Designing a nanobody against a regulatory protein

Target sequence: MRTRTRPNQDIRDMLKDNGLTQWDLCKALELSEMTLYRRLRDELPEDQKQEYMKVIERLITLNA

Starting nanobody, the first template (both chains are numbered sequentially): QVQLQESGGGLVQAGGSLRLSCVASGRTSSLDSRVWFRQAPGKERKFVAAILGGYTRYAESVKGRFTISRDNAKNTVHLQMNSLKPEDTAVYYCHSEGLFNYDDYWGKGTQVTVSS

Folding the sequences together gives this model.
């Protein structure tokens, strides 16, 4: 089932569902909030999306 | 193959400071997480602090006193420990887990002893 109501909704949902913020992701990636906002504005290519997902998965582990 | 070496432990009076280092040699991802754990005699290993990129997390018992940081050029993570208490006495272990290969490694540990 597709759940993409905004670009990268899967990334956005994964952060929210696990009590993480885009700020946490910015810190892990060493990016500004504006840079991450701009990167997530358009749907990421799947290979790049998987890199973000792996970072988020590790943050979930570290935040537990 | 990754090897972790901790250093900087020792004996210090309460209120003092120590700086621990965890140097990784061998093949590591630039996106590995590094975590400090500590283990007092007869107790379970406990989380102290973690770093992934610029993201940091601390155990409540060390917030405001300990600072974790990373020098990527030397593939080294530091734990600056200030305002040390006897309760901080433990063997401190460094753990590294690669983000993309999921291999995990442990150092041999470094003893920290805080006297009153």
């Amino acid at each position: 089932m597709r759940t993409r109501t905004r670009p990268n909704q899967d990334i956005r949902d994964m952060l929210k569902d696990n009590g993480l913020t885009q700020w946490d992701l910015c810190k892990a990636l060493e990016l500004s909030e504006m840079t991450l906002y701009r990167r997530l504005r358009d749907e990421l290519p799947e290979d790049q999306k998987q890199e973000y997902m792996k970072v988020i998965e590790r943050l979930i582990t570290l935040n537990a | 193959q990754v090897q972790l070496q901790e250093s900087g432990g020792g004996l210090v009076q309460a209120g003092g400071s120590l700086r621990l280092s965890c140097v990784a040699s061998g093949r590591t991802s630039s996106l590995d997480s590094r975590v400090w754990f500590r283990q007092a005699p007869g107790k379970e290993r406990k989380f102290v602090a973690a770093i992934l990129g610029g993201y940091t997390r601390y155990a409540e018992s060390v917030k405001g006193r300990f600072t974790i940081s990373r020098d990527n050029a030397k593939n080294t993570v530091h734990l600056q420990m200030n305002s040390l208490k006897p309760e901080d006495t433990a063997v401190y272990y460094c753990h590294s887990e690669g983000l993309f290969n999921y291999d995990d490694y442990w150092g041999k540990g470094t003893q920290v002893t805080v006297s009153s």

All structures here are computed, and each outcome comes from comparing predicted interfaces rather than from measurement.

What does G53→H in the nanobody's CDR2 do?

Result: The variant comes out far behind in the prediction, with no reliable binding pose. G53 only grazes target K27, A28 and E30. A histidine ring may not fit there, or the loop may need the backbone freedom of glycine.

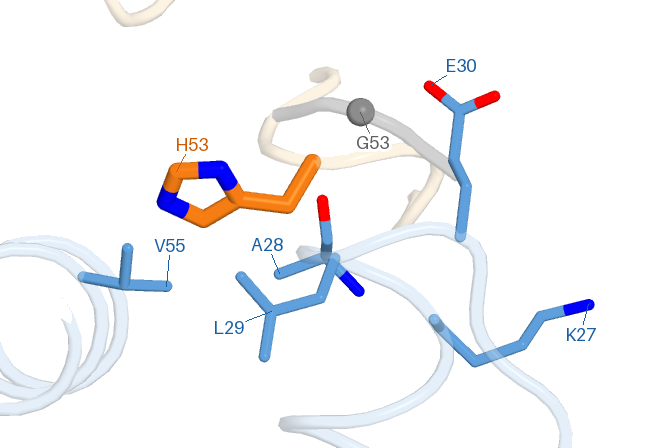
G53→H overlaid on the template's pose near target K27, A28 and E30, with the old side chain gray, the new one orange and target residues blue, as in all close-ups. The close-ups each come from a single predicted structure, whose polar contacts are dashed; only those that persist from model to model count as bonds in the text.

How does a variant combining L52→I in CDR2 with L99→I and F100→W in CDR3 compare?

Result: It is a much poorer predicted binder and cannot be placed confidently. In the template, L52 rests against target A28, R58, L59 and L62, L99 against target K54, V55 and R58, and F100 against target K54. All three replacements stay hydrophobic but change shape, and their effects cannot be separated here.

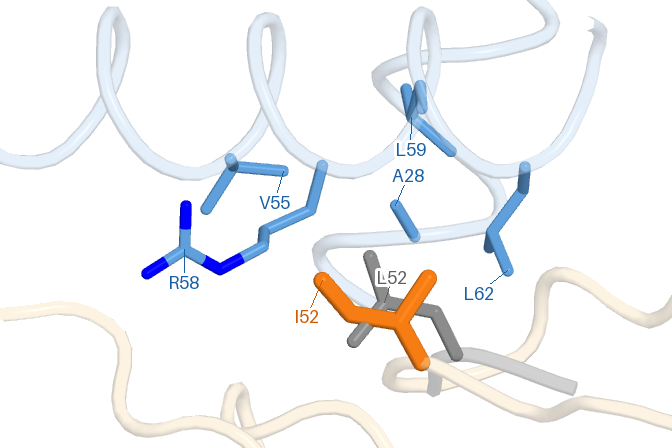
L52→I beside target A28, R58, L59 and L62.

What happens with G53→A and R57→K in CDR2, plus G98→S in CDR3?

Result: This variant underperforms badly in silico, leaving its pose uncertain. The template's R57 hydrogen-bonds to the backbone of target L62 and A64, and the backbone of G98 bonds to target R58. Lysine keeps the charge, whereas both glycines gain side chains. Restricting the loops is a plausible cause, though no mutation is isolated.

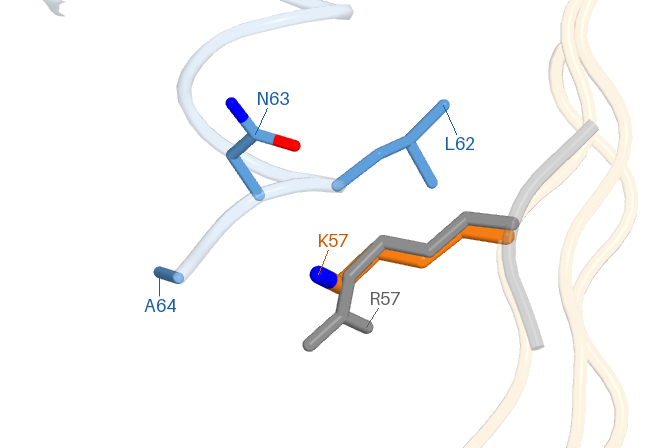
R57→K beside target L62, N63 and A64.

What is the effect of R57→H alone?

Result: The prediction puts it far behind, without a dependable pose. R57 lies against target N63 while donating hydrogen bonds to the backbone on either side. Histidine is shorter and mostly neutral, so it probably cannot serve the end of the target chain in the same way.

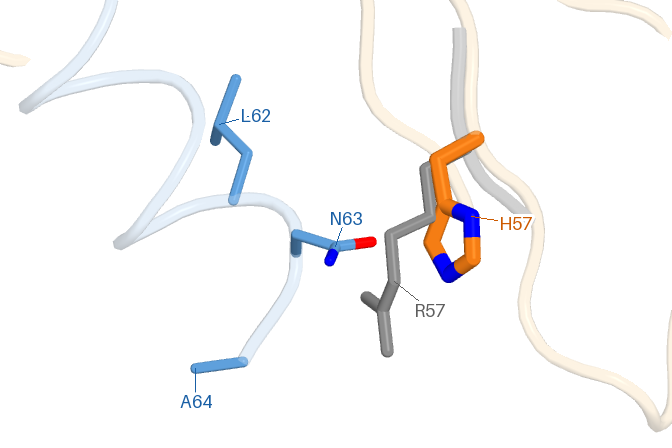
R57→H overlaid on the template's pose near target L62, N63 and A64.

How do Y55→I and R57→Q in CDR2 fare alongside F100→D in CDR3?

Result: They make a much poorer predicted binder, for which no clear pose emerges. Y55 spreads over target D24, K27, A28, L59 and L62 and hydrogen-bonds to N63. Isoleucine offers neither that breadth nor a polar group. The variant also gives up the charge of R57 and the ring of F100, so any of the three could contribute.

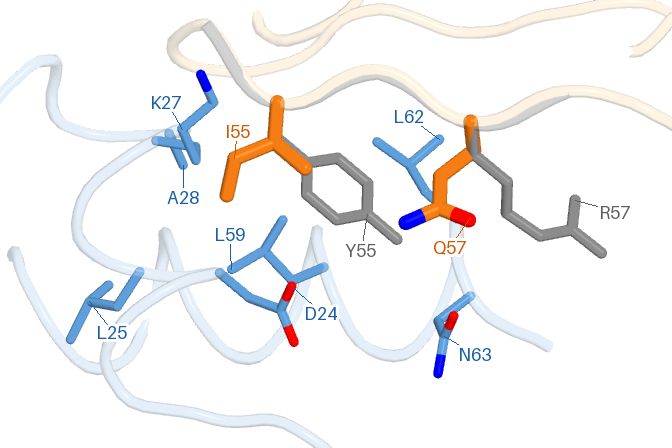
Y55→I and R57→Q overlaid on the template's pose near target D24, K27, A28, L59, L62 and N63.

What follows from V35→I in CDR1, Y55→W and L99→R?

Result: The variant comes out behind in the prediction. I35 reaches target L62 more fully than valine does. W55 keeps the tyrosine's packing partners and hydrogen-bonds to target D24 instead of N63. R99, however, only brushes target K54 and R58, and binder S33 loses its hydrogen bond to R58. Placing a positive charge between two others, at the expense of leucine's packing, is the likeliest liability.

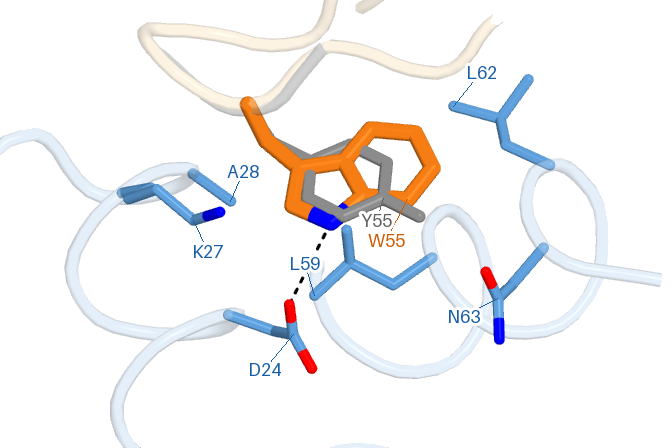
Y55→W beside target D24, K27, A28, L59, L62 and N63.

Where does S33→N in CDR1, together with R57→Y and G98→S, leave the design?

Result: It lands far behind in the prediction, with its placement unresolved. The small S33 fits against target R58 and L62 and hydrogen-bonds to R58. Asparagine there and serine at 98 might crowd that arginine, while tyrosine at 57 replaces a flexible cation with a rigid ring. The blame cannot be divided.

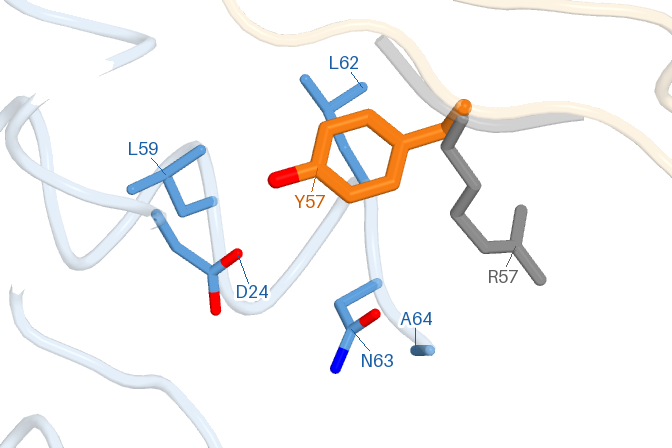
R57→Y overlaid on the template's pose near target L62, N63 and A64.

How does R57→L perform with L99→F and Y102→K in CDR3?

Result: The combination underperforms in silico. L57 lies against target L62 and N63 but cannot make arginine's side-chain hydrogen bonds. F99 keeps contact with target K54 and V55 and meets R58 through a backbone hydrogen bond instead of packing. K102, like the tyrosine before it, makes only glancing contact. Binder S33 stops packing against target R58 and L62, and Y55 against L62, suggesting a looser fit overall.

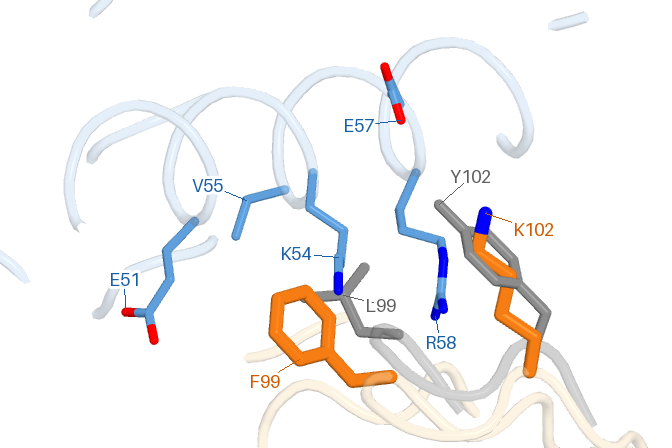
L99→F and Y102→K beside target K54, V55, E57 and R58.

What does R57→F do by itself?

Result: It gives a much poorer predicted binder with no trustworthy pose. Phenylalanine cannot donate hydrogen bonds to the backbone of target L62 and A64. Neither can leucine, whose variant retains a pose, so the ring's shape may add to the cost.

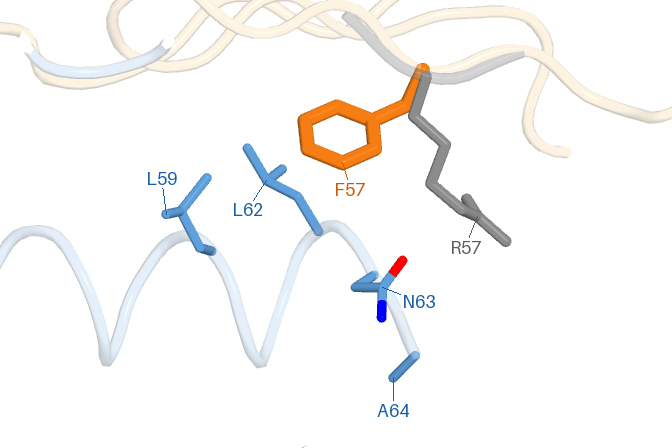
R57→F overlaid on the template's pose near target L62, N63 and A64.

How does the single mutation L99→W compare?

Result: In silico, it underperforms the template. W99 still touches target K54 and V55 and gains a backbone hydrogen bond to K54, but no longer packs against R58. Binder S33 also loses its hold on target R58, and F100 its contact with K54. New packing by binder A50 and Y102 apparently does not make up for this, suggesting that the large ring displaces its neighbours.

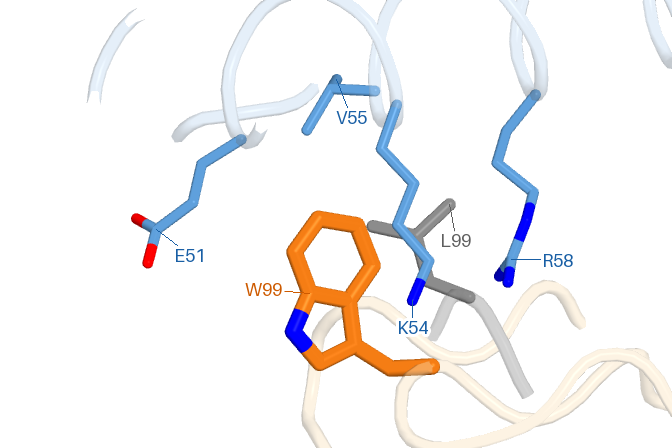
L99→W beside target K54, V55 and R58.

What happens when Y55→W and R57→K are joined by D104→T in CDR3?

Result: This variant comes out ahead in the prediction and becomes the template. W55 covers target K27, A28, L59, L62 and N63 and hydrogen-bonds to D24, a mixed surface well suited to a broad ring with an NH donor. K57 stays positive and bonds to the backbone of target N63 instead of L62 and A64. Position 104 has no lasting target contact before or after, and the bond from binder S33 to target R58 is lost. No mutation can take sole credit, but W55 and K57 are evidently acceptable despite their earlier appearances in losing variants.

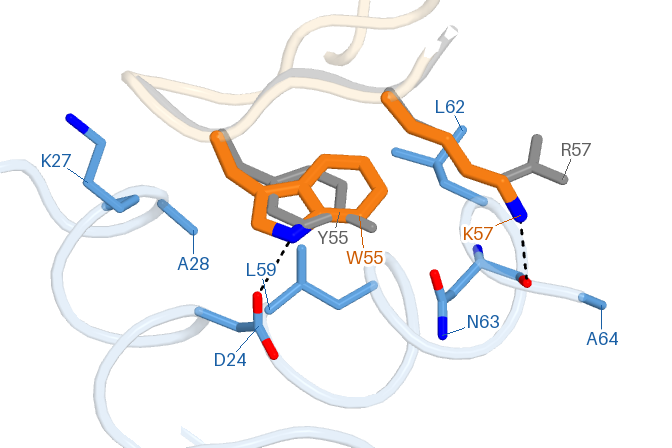
Y55→W and R57→K beside target D24, K27, A28, L59, L62, N63 and A64.

How does this template respond to G53→K, with E97→L and Y102→F in CDR3?

Result: The variant is a far poorer predicted binder and lacks a credible pose. Leucine cannot keep the salt bridge from E97 to target R58, and phenylalanine lacks the hydroxyl of Y102, a residue that now hydrogen-bonds to target K54. Either loss could matter, as could replacing G53 again.

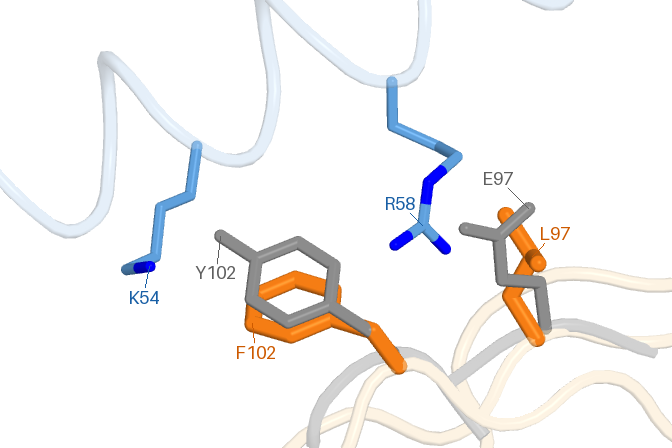
E97→L and Y102→F overlaid on the template's pose near target K54 and R58.

What does L52→I do on its own?

Result: It outperforms the template in silico and is carried forward. I52 touches the same target residues as leucine: A28, R58, L59 and L62. Nearby, binder S33 regains its bond to target R58, A50 meets L62 and F100 meets E51, although L99 and Y102 lose packing and a hydrogen bond, respectively, to target K54. Isoleucine's earlier branching may seat the loop better on this largely hydrophobic patch.

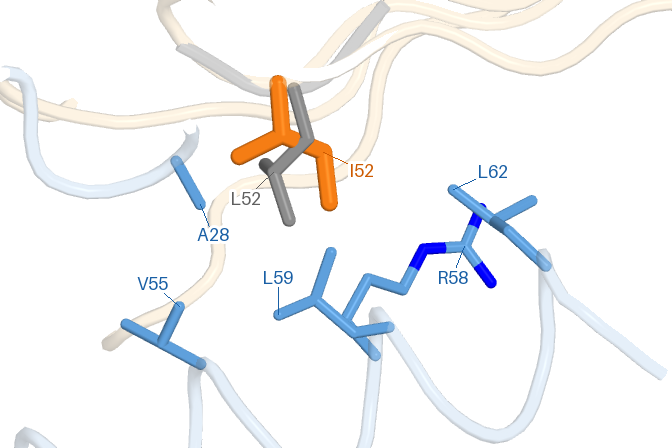
L52→I beside target A28, R58, L59 and L62.

What is the effect of V35→M?

Result: The variant is a poorer predicted binder. Valine skims target R58 and L62, and the longer methionine skims only L62. Binder L31 gains packing and E97 a backbone hydrogen bond, but I52 leaves target A28 and L59, and K57 loses its bond to N63. The extra length seems to shift CDR2 away from the target.

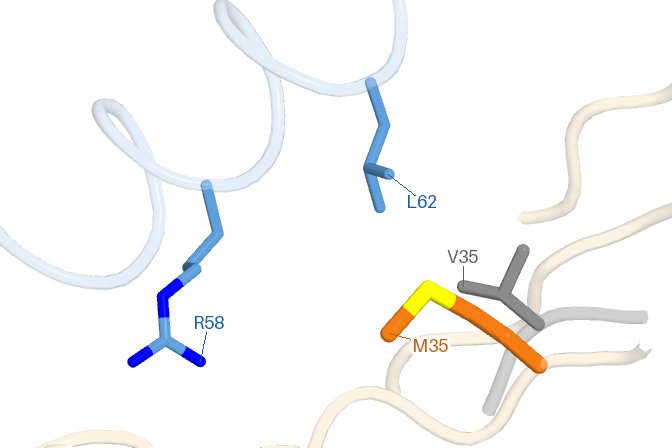
V35→M beside target R58 and L62.

How does W55→L fare?

Result: It falls far behind in the prediction, and no convincing pose remains. Leucine cannot hydrogen-bond to target D24 and is probably too small to span the surface from K27 and A28 to L62 and N63. Hydrophobicity alone appears insufficient here.

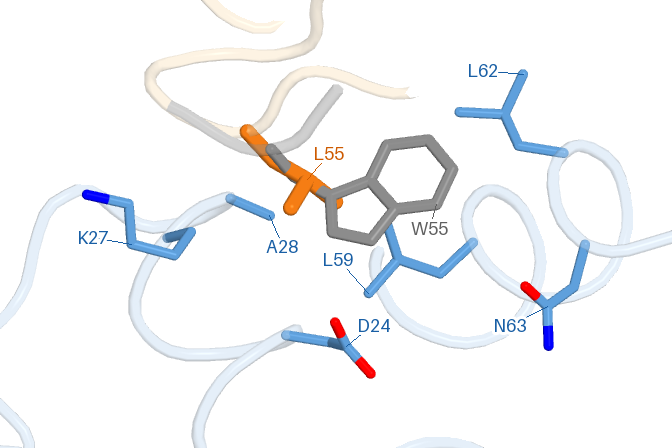
W55→L beside target D24, K27, A28, L59, L62 and N63.

What does L99→Y bring?

Result: In silico, it underperforms by a wide margin. Y99 keeps leucine's contacts with target V55 and R58, adds packing and a backbone hydrogen bond at K54, and bonds to E51. Binder E97 and G98 also gain backbone bonds to target R58. Yet binder S33 loses its grip on that arginine, and I52 leaves target A28. As with tryptophan, the ring may disturb the fit elsewhere, though the contacts do not explain so large a drop.

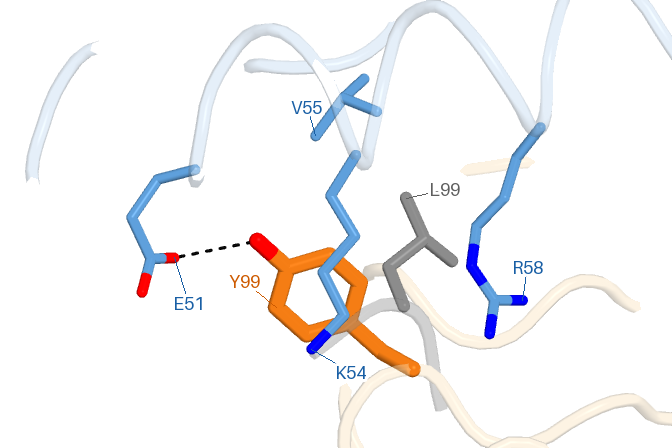
L99→Y beside target E51, K54, V55 and R58.

How does a variant with V35→M, W55→V and F100→N compare?

Result: It is a much poorer predicted binder, with no well-defined pose. It removes two rings, the broad W55 and F100, which now lies against target E51, K54 and V55. Methionine at 35 and an aliphatic residue at 55 are each unfavorable alone, so the effect of N100 remains unknown.

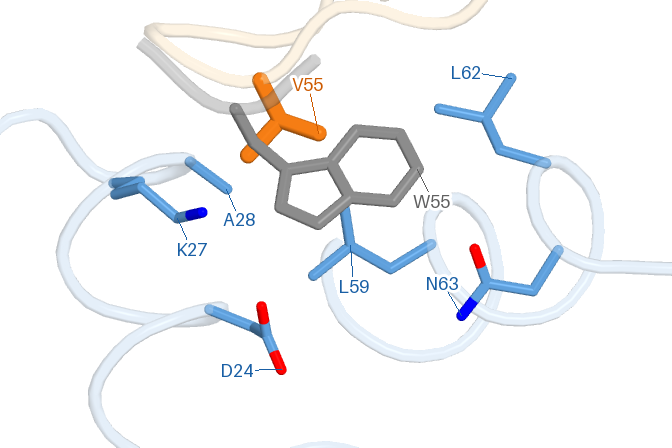
W55→V beside target D24, K27, A28, L59, L62 and N63.

What happens with A50→L in CDR2?

Result: The prediction places it far behind. Both side chains touch only target L62. Binder S30, K57 and L99 gain contacts, but S33 stops packing against target R58, and I52 against A28 and L59. The added bulk probably props the central interface apart.

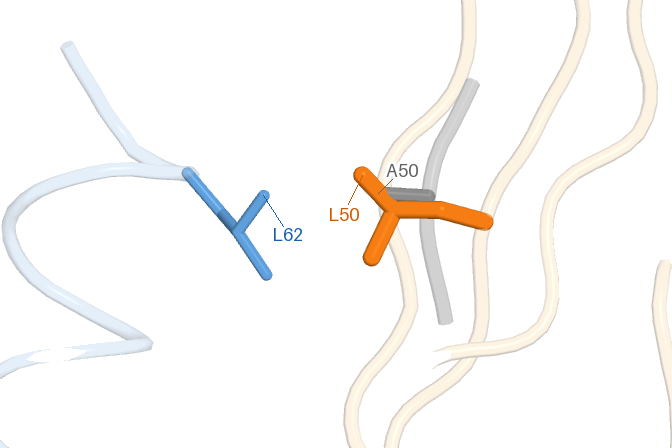
A50→L beside target L62.

What comes of S33→P in CDR1, with F100→W and N101→S in CDR3?

Result: The variant is a better predicted binder and becomes the template. P33 gives up serine's hydrogen bond but still rests against target R58, and may stiffen its loop. W100 keeps target E51 and K54 and trades V55 for Q50, presumably laying its wider ring along those long side chains. Position 101 has no persistent contact either way. Binder L31 gains packing against target L29, E51 and V55, while E97 and Y102 lose packing against target R58 and K54, respectively. The gain belongs to the three mutations jointly.

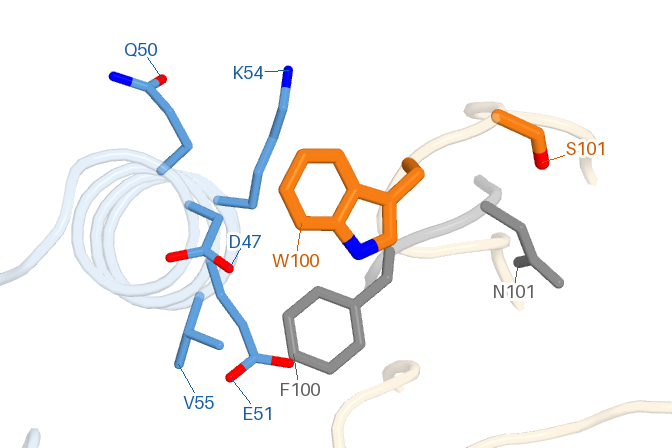
F100→W and N101→S beside target Q50, E51 and K54.

The best design overall carries S33→P, L52→I, Y55→W, R57→K, F100→W, N101→S and D104→T. It comes out far ahead of the start in the prediction, with a confidently modelled interface.

Final sequence: QVQLQESGGGLVQAGGSLRLSCVASGRTSSLDPRVWFRQAPGKERKFVAAIIGGWTKYAESVKGRFTISRDNAKNTVHLQMNSLKPEDTAVYYCHSEGLWSYDTYWGKGTQVTVSS

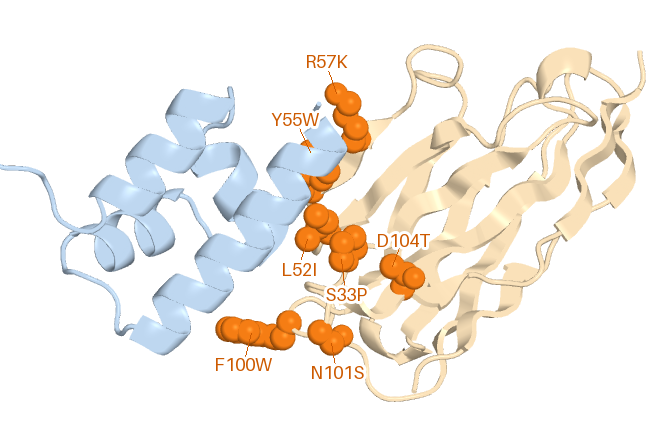
The final complex, with the target pale blue, the binder pale orange and side chains that differ from the start as orange spheres.

Against this target, the predictions favor a close hydrophobic fit on target A28, L59 and L62. In the binder, that means isoleucine at 52, a broad aromatic donor such as tryptophan at 55 that also reaches target D24, and compact residues at 35 and 50. They favor keeping glycine at 53, beside the backbone bond from binder G54 to target K27, and a flexible positive side chain at 57 for the backbone near target N63.

Target R58 is the polar centre of the modelled interface, held by a salt bridge from binder E97, backbone bonds from G98 and L99, and packing from P33 and I52. Leucine is the preferred residue at 99, against target K54 and V55, flanked by a large ring at 100, the hydrogen-bonding Y102 and the hydrophobic L31. The predictions disfavor rings at 57 and 99, smaller aliphatic residues at 55, methionine at 35 and added bulk at 50 or 53, even when a substitution brings new contacts.